Mutating a nanobody against a sugar phosphate isomerase/epimerase

The target was a sugar phosphate isomerase/epimerase protein from Pseudomonadota.

Target sequence: MSPVLVAASAYGADLVRRVGHADLVPMVAAAGAAGLEIRRELFDGPQDLPALRELLAQHKLFSVYSAPFELFGAEGRFDREQIALAMSEAEELGARFLKVSLGHFSAASDLQSLLRFLSHSPIEVLLENDQTPQGGRLEPIVSFLALCTGNGYAFGMTFDMGNWHWQGVDPETAARSLAPHVRYVHCKGVQDHKGKLRAVPLQAQDSHWQEMLAHFPTGILRAIEFPLVGSDLEETTRRHVAMLAAV

Starting nanobody, numbered sequentially along the chain: QVQLVESGGGSVQAGGSLRLSCAASGRTSGIAIMAWFRQAPGKERENVAVIDVSDGSTYYAESVKGRFTISRDNAKNTVYLQMNSLKPEDTAVYYCAAVVLTYMPGGYLIAALYWGQGTQVTVSS

The two are predicted to dock like this:
């Protein structure tokens, strides 16, 4: 059985902001998840991250910390202050990974400053392909990763199977291209609704997402990042955790 | 496989100029980015200048803006670094680098970074 996280956003931004991540922990654990992905953008006010760390440990859940920050800002500079803040928060949370996006990378970007920062960081940073033109296209991502590897840093990825659609990238091509770097997979379906893409639940009979997972090592860490809805959220969560864990 | 060979290094007085060349050979059709890096004694290697092969756009480290110019000769698969107004702090081994993208059968993409052997630049005061 493969380890499955639930991204807190699966329960909707309004709910998470209202009740807080801590209130989700008992339900997510009871549903059989291995962990919870904590979403910085869903915080409402100051957070007691050490207390959340303790609560996660009490329920035998680990965490991944997701921050809506880019490694490289609009002028291509390493956003050290923002990333350092996120790293400090990830450390207080005891997260297994800090997940961020690429941003406006160029080969002249502050790669040296980034690599020095990462060499002293206690939490592994994972690069996620996002929905934006700067952070969701395949060629900039593979070029960045190659530059890092050539400088002695094997950068890991969060592979989001759904985000590729926003930039017209074939997810199967991306999976084959990026597989050596992938440490964590965000799983969701994508649907065009009135000209706008949105995340939708995966179905057990759909072989496409299962075939994408087959490009990665057996048992790779994976997360639900699609809406979990229904009158019994624990049971809905349990069914989808079991579905993803079985692949 | 891509091979990169630098030339044009040497010694020059402060205020002088040098032009470095980097010739690429082998499977050069996949070169997406060519760059110059440098490493001074006791310091980390740093990116100096980059050229995107597809659209010719260029980027420069702040320490060399206005003094260095990267350019490319498409016909020769060669990039150049024109270094003007040289300062003693520009003394370093200069390396050419290339990011090479290979489109595999079945449509997927492999990227690799290749390095030249380096050429010494020494700027005396």
């Amino acid at each position: 059985m493969s380890p499955v996280l639930v991204a807190a956003s699966a329960y909707g931004a309004d709910l998470v902001r209202r009740v807080g991540h801590a209130d989700l922990v008992p339900m997510v654990a009871a549903a059989g998840a291995a962990g919870l992905e904590i979403r910085r953008e869903l915080f409402d006010g100051p957070q007691d991250l050490p207390a959340l760390r303790e609560l996660l440990a009490q329920h035998k859940l680990f965490s991944v910390y997701s921050a809506p920050f880019e490694l490289f800002g609009a002028e291509g500079r390493f956003d050290r202050e923002q990333i350092a803040l996120a790293m400090s928060e990830a450390e207080e949370l005891g997260a297994r990974f800090l997940k961020v996006s690429l941003g406006h990378f160029s080969a002249a970007s502050d790669l040296q400053s980034l690599l020095r920062f990462l060499s002293h960081s206690p939490i592994e940073v994972l690069l996620e392909n996002d929905q934006t033109p700067q952070g969701g296209r395949l060629e900039p991502i593979v070029s960045f990763l190659a530059l890092c590897t050539g400088n002695g840093y094997a950068f890991g990825m969060t592979f989001d199977m759904g985000n590729w659609h926003w930039q017209g990238v074939d997810p199967e091509t991306a999976a084959r291209s990026l597989a050596p770097h992938v440490r964590y997979v965000h799983c969701k379906g994508v649907q065009d609704h009135k000209g706008k893409l949105r995340a939708v639940p995966l179905q057990a009979q759909d072989s496409h997402w299962q075939e994408m997972l087959a490009h990665f090592p057996t048992g790779i860490l994976r997360a639900i990042e699609f809406p979990l809805v229904g009158s019994d959220l624990e049971e809905t969560t349990r069914r989808h955790v079991a579905m993803l864990a079985a692949v | 496989q891509v091979q990169l060979v630098e030339s044009g290094g040497g010694s020059v007085q402060a205020g002088g100029s040098l032009r470095l060349s980097c010739a690429a050979s082998g499977r050069t059709s996949g070169i997406a980015i060519m760059a110059w890096f440098r490493q001074a004694p006791g310091k980390e290697r740093e990116n100096v200048a980059v050229i995107d092969v597809s659209d010719g756009s260029t980027y420069y480290a702040e320490s060399v803006k206005g003094r260095f110019t990267i350019s490319r000769d498409n016909a020769k698969n060669t990039v150049y670094l024109q270094m003007n107004s040289l300062k003693p702090e520009d003394t370093a081994v200069y390396y050419c680098a290339a990011v090479v993208l290979t489109y595999m059968p079945g449509g997927y993409l492999i990227a690799a970074l290749y390095w030249g052997q380096g050429t010494q630049v020494t700027v005396s005061s």

All structures and binding outcomes here are computed predictions, and none was checked by experiment.

The first candidate introduced Y103R, and the predicted verdict for binding was no change. In the binder's CDR3, Tyr103 had hydrogen-bonded to the target's Glu139 and rested against it. Arginine formed a salt bridge with the same glutamate, while binder Leu109 lost its packing against target Val142. Either side chain apparently suited the carboxylate, and the positive charge brought no net gain. The starting design remained the running best.

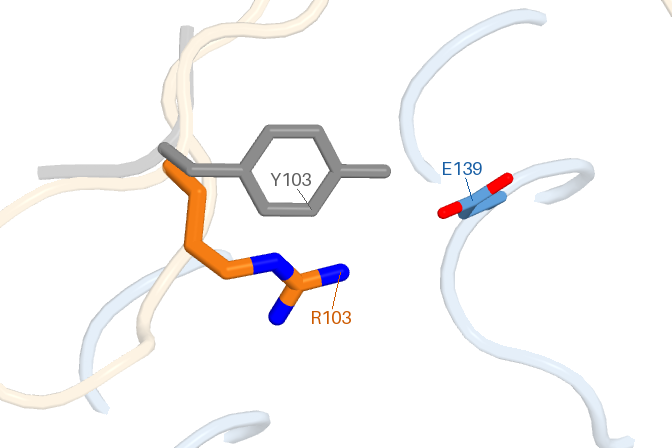
Y103R beside target Glu139, with the old side chain in gray, the new one in orange and target residues in blue. Here and below, any dashes link polar atoms that lie close in one sampled model; the text goes by what most predictions agree on, which may be fewer bonds.

The next candidate combined P105D, A111I and L113H in CDR3, and its predicted affinity was far lower than that of the running best. Binder Pro105 had made no lasting contact, but Ala111 had sat against target Val142 and Leu113 against target Gly150. The variant could not be placed on the target with confidence. Crowding at 111 or added polarity at 113 might have been responsible, though the mutations could not be separated. None was kept.

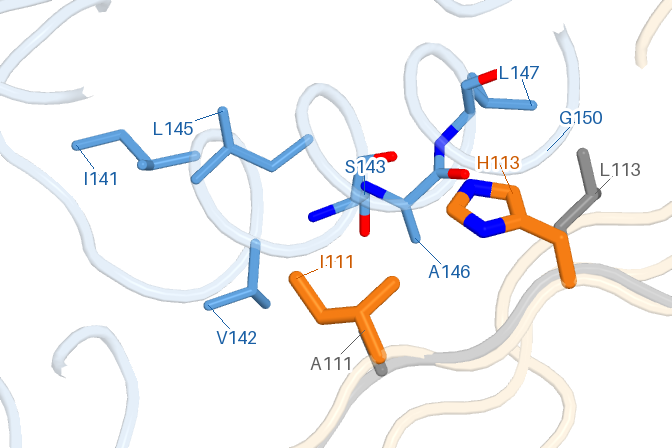
A111I and L113H laid onto the earlier design's pose, near target Val142, Ala146, Leu147 and Gly150.

In the modelling, Y108W, A111Q and L113V together appeared to compromise binding severely. These CDR3 positions had lain against the target's Arg176, Val142 and Gly150, respectively. No reliable binding mode emerged afterward, so any explanation was tentative: glutamine put a long polar group where a methyl had met a valine, tryptophan added bulk, and valine shortened the reach of position 113. The running best stayed.

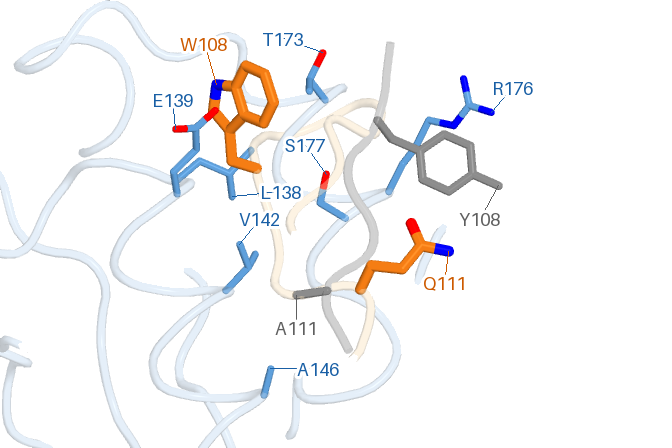
Y108W and A111Q laid onto the earlier design's pose, near target Val142, Thr173, Arg176 and Ser177.

Following G107L, Y108Q and L109I, the modelled complex was much less stable. In CDR3, Gly107 had grazed target Thr173 and Tyr108 had leaned on target Arg176. Binder Leu109 had nestled among target Leu138, Glu139 and Val142, with its backbone hydrogen-bonded to target Ser177. The variant's position was uncertain. Losing a flexible glycine, an aromatic ring and the leucine's shape at once may have disrupted this stretch, and the candidate was dropped.

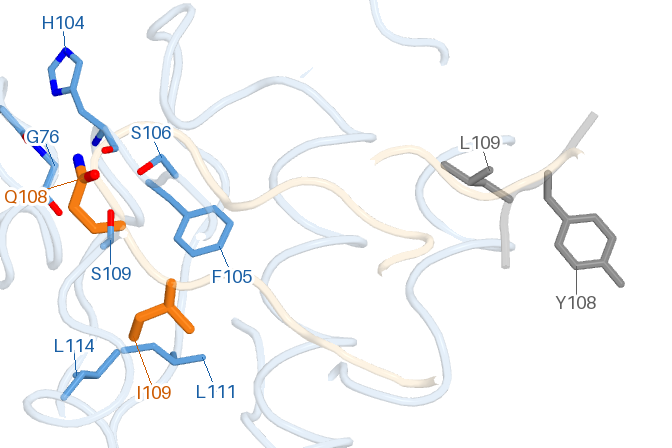
L109I and Y108Q laid onto the earlier design's pose, with target Glu75, Gly76, His104, Phe105 and Ser106 among the residues drawn.

When Y59P, V99A and L101V were introduced, the predicted verdict was a large impairment. Tyr59 in CDR2 had covered target Ala108, while in CDR3 Val99 had met target Ser143 and Leu147, and Leu101 had met target Glu139. No convincing pose was found. Every replacement was smaller, so lost packing was a plausible cause, as was backbone strain from the proline. The starting design was retained.

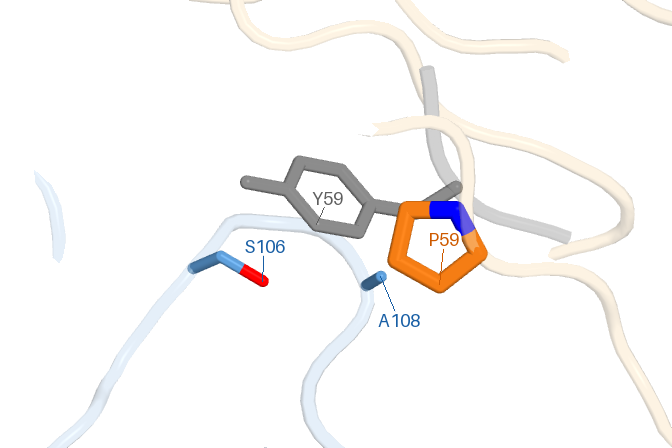
Y59P near target Ser106 and Ala108.

The variant carrying Y59T, P105I and G107H had a lower predicted affinity than the running best. Where binder Tyr59 had touched target Ala108, threonine reached Ala107 as well and hydrogen-bonded to the backbone of target Ala108 and Ser109. In CDR3, His107 turned a glancing contact with target Thr173 into a backbone hydrogen bond, and position 105 still had no steady partner. These added contacts did not explain the decline, and the mutations were discarded.

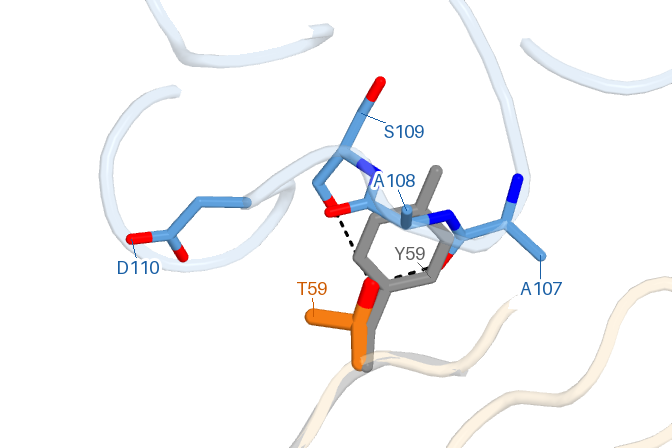
Y59T with the old binder laid onto the new pose, beside target Ala107, Ala108, Ser109 and Asp110.

By the calculation, L113F appeared to boost binding. Leucine at this CDR3 position had packed only against target Gly150, whereas phenylalanine also reached target Leu147. Glycine leaves an open patch on a helix, and a flat ring probably covered it while meeting the nonpolar leucine one turn away. Binder Ala111 lost its contact with target Val142, but the balance was favorable, and this candidate became the running best.

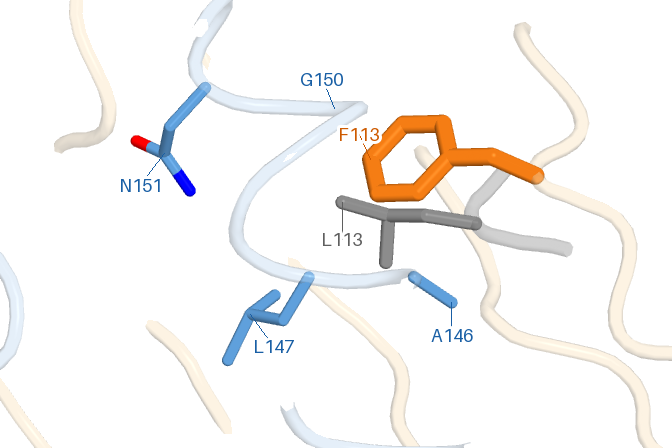
L113F beside target Ala146, Leu147, Gly150 and Asn151.

Following S54G, S57T and A112S, the complex was predicted to be more stable. Gly54 in CDR2 and Ser112 in CDR3 had no steady target contact, like their predecessors. Binder Ser57 had skimmed target Ser106, Ala107 and Ala108, and threonine skimmed just the alanines. Elsewhere, binder Ala111 regained target Val142, while binder Asp52 eased off target Ala107. The contacts gave no clear reason for the gain, which may have come from loop shape. All three mutations were carried forward.

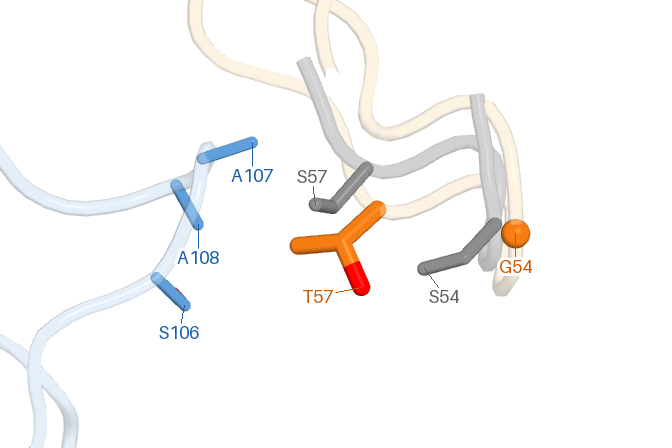
S57T and S54G near target Ser106, Ala107 and Ala108.

With A32L, V50A and L109M introduced, the computed verdict for binding was impairment. Position 32 in CDR1 only brushed target Ser143 with either side chain, and Met109 in CDR3 preserved the leucine's contacts. In CDR2, Val50 had packed against target Ala107, which alanine scarcely reached. Binder Ile33 picked up that contact, and framework Trp115 gained a hydrogen bond to the backbone of target Gly150. The smaller residue at 50 was a possible but unproven cause. The running best was unchanged.

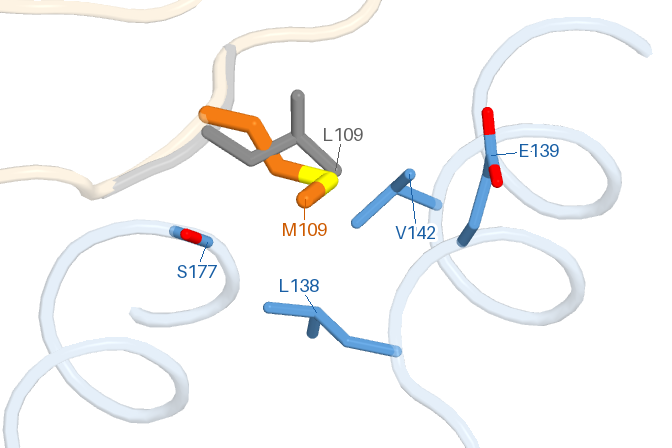
L109M among target Leu138, Glu139, Val142 and Ser177.

The V99H variant's predicted affinity, compared with that of the running best, was far lower. In CDR3, Val99 had by then settled against target Ala146 and Leu147; histidine contacted Ser143 and Leu147 instead. The backbone of binder Gly106 and Gly107 gained hydrogen bonds to target Arg176, and binder Ile33 met target Ala107. However, binder Phe37, Asn47 and Tyr108 lost their packing on target Asn151, Gln112 and Thr173, respectively. A larger, polar ring on a nonpolar patch seemed to have shifted the whole interface, and valine was kept.

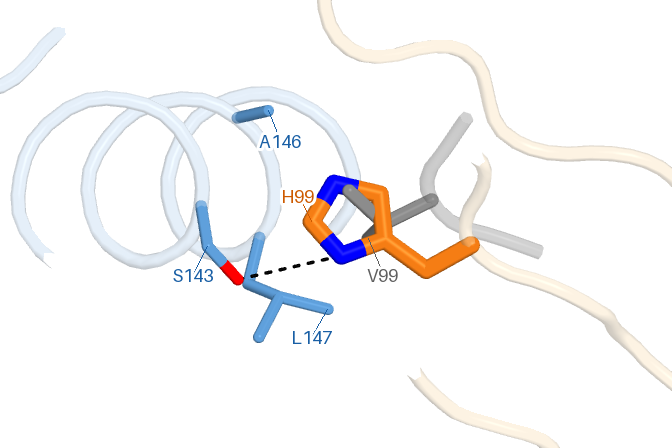
V99H beside target Ser143, Ala146 and Leu147.

In the prediction, D55N, M104G and I110T together appeared to strengthen binding. Positions 55 in CDR2 and 104 in CDR3 had no stable contact before or after. Binder Ile110 had also lacked one, but threonine packed against target Ser177, a reasonable pairing of small polar residues. Binder Tyr108 moved from target Thr173 to Ser177, and binder Gly106 formed a backbone hydrogen bond to Thr173. Framework Asn47 traded packing on target Gln112 for a backbone hydrogen bond. CDR3 may have seated better, although no single mutation could be credited. This became the running best.

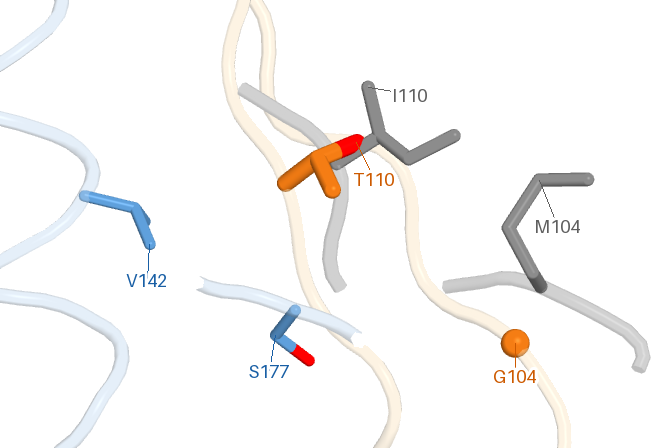
I110T and M104G near target Val142 and Ser177.

Following D52H, the modelled complex was far less stable. Aspartate and histidine at this CDR2 position both made only faint contact with target Ala107. The changes lay elsewhere: binder Asn47 went back from hydrogen bonding to packing on target Gln112, and binder Thr110 lost target Ser177. Aspartate may have supported the binder's loop arrangement, but the local contacts did not account for so large a drop. Asp52 stayed.

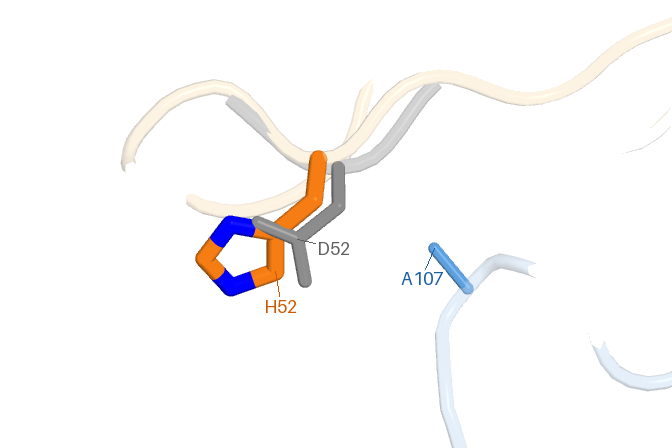
D52H near target Ala107.

When L101I, T110D and F113E were introduced into CDR3, the predicted verdict was severe impairment. Binder Leu101 had rested on target Glu139, Thr110 on target Ser177, and Phe113 on target Leu147 and Gly150. The variant had no dependable placement. A charged glutamate was probably a poor match for the nonpolar surface the ring had covered, though the other two mutations could have contributed. The candidate was set aside.

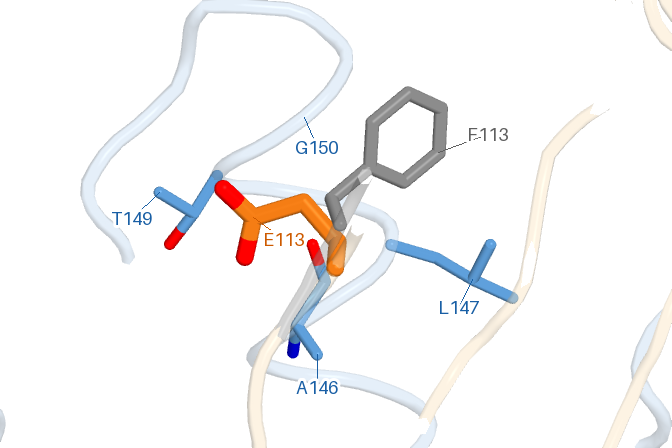
F113E beside target Ala146, Leu147, Thr149 and Gly150.

The F113L variant, which restored the original CDR3 leucine, had a much lower computed affinity than the running best. Leucine held target Gly150 but let go of Leu147. Binder Val99 also lost target Ala146, Thr110 lost target Ser177, and Asn47 lost its hydrogen bond to target Gln112. Together with the earlier forward mutation, this suggested that the ring both added packing and steadied other contacts. Phenylalanine was retained.

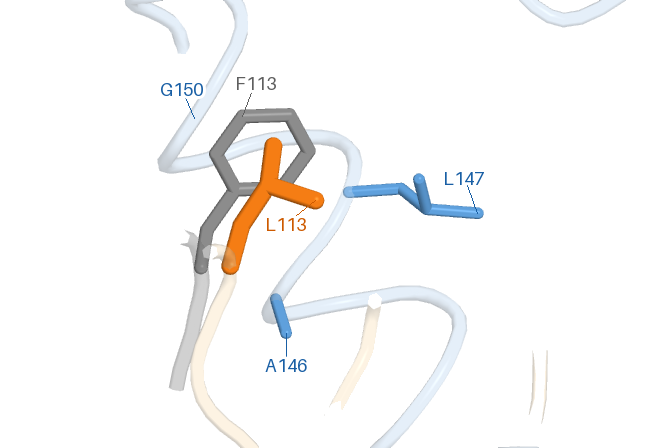
F113L beside target Ala146, Leu147 and Gly150.

According to the modelling, Y103P appeared to compromise binding heavily. Tyr103 in CDR3 had hydrogen-bonded to target Glu139, whereas proline made no steady contact, and binder Asn47 again lost its hydrogen bond to target Gln112. Since arginine had been tolerated here, the position seemed to need a long hydrogen-bond donor, though proline's rigid backbone could also have hurt. The mutation was rejected.

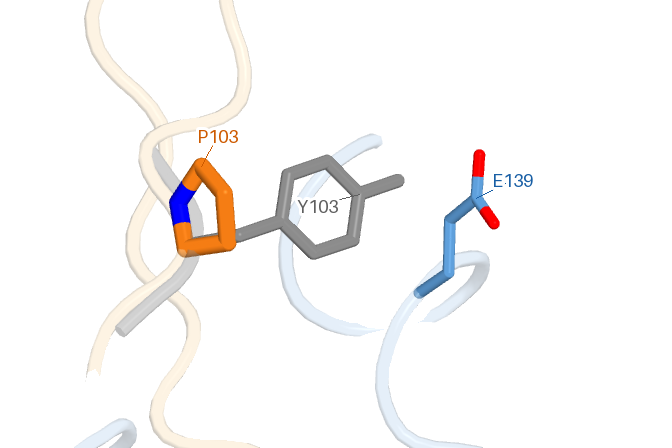
Y103P near target Glu139.

The best design overall carried S54G, D55N, S57T, M104G, I110T, A112S and L113F. Its predicted binding was far better than that of the start, and its interface was modelled with confidence.

Final sequence: QVQLVESGGGSVQAGGSLRLSCAASGRTSGIAIMAWFRQAPGKERENVAVIDVGNGTTYYAESVKGRFTISRDNAKNTVYLQMNSLKPEDTAVYYCAAVVLTYGPGGYLTASFYWGQGTQVTVSS

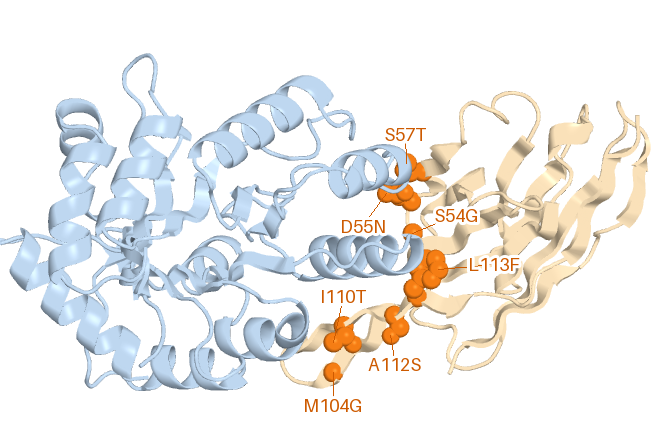
The whole final complex, with the target in pale blue, the binder in pale orange and side chains that differ from the start as orange spheres.

The predictions favored a binder whose CDR3 lay along the target's helices. The best-supported choices were an aromatic Phe113 over target Leu147 and Gly150, a compact nonpolar Val99 against target Ala146 and Leu147, and a donor at 103, tyrosine or arginine, for target Glu139. Binder Leu101, Leu109 and a small Ala111 supplied packing around target Leu138, Glu139 and Val142, while Gly106, Tyr108 and Thr110 engaged target Thr173, Arg176 and Ser177. In CDR2, Val50, Thr57 and Tyr59 covered the target loop from Ala107 to Asp110, and framework Phe37, Asn47 and Trp115 met target Asn151, Gln112 and Gly150. These supporting positions were not tested singly.

The predictions argued against histidine at binder positions 52 or 99, proline at 103 and leucine at 113. Less directly, they disfavored charge at 113, bulk at 111 and shrinking several packing residues at once. Extra hydrogen bonds did not by themselves improve predicted binding.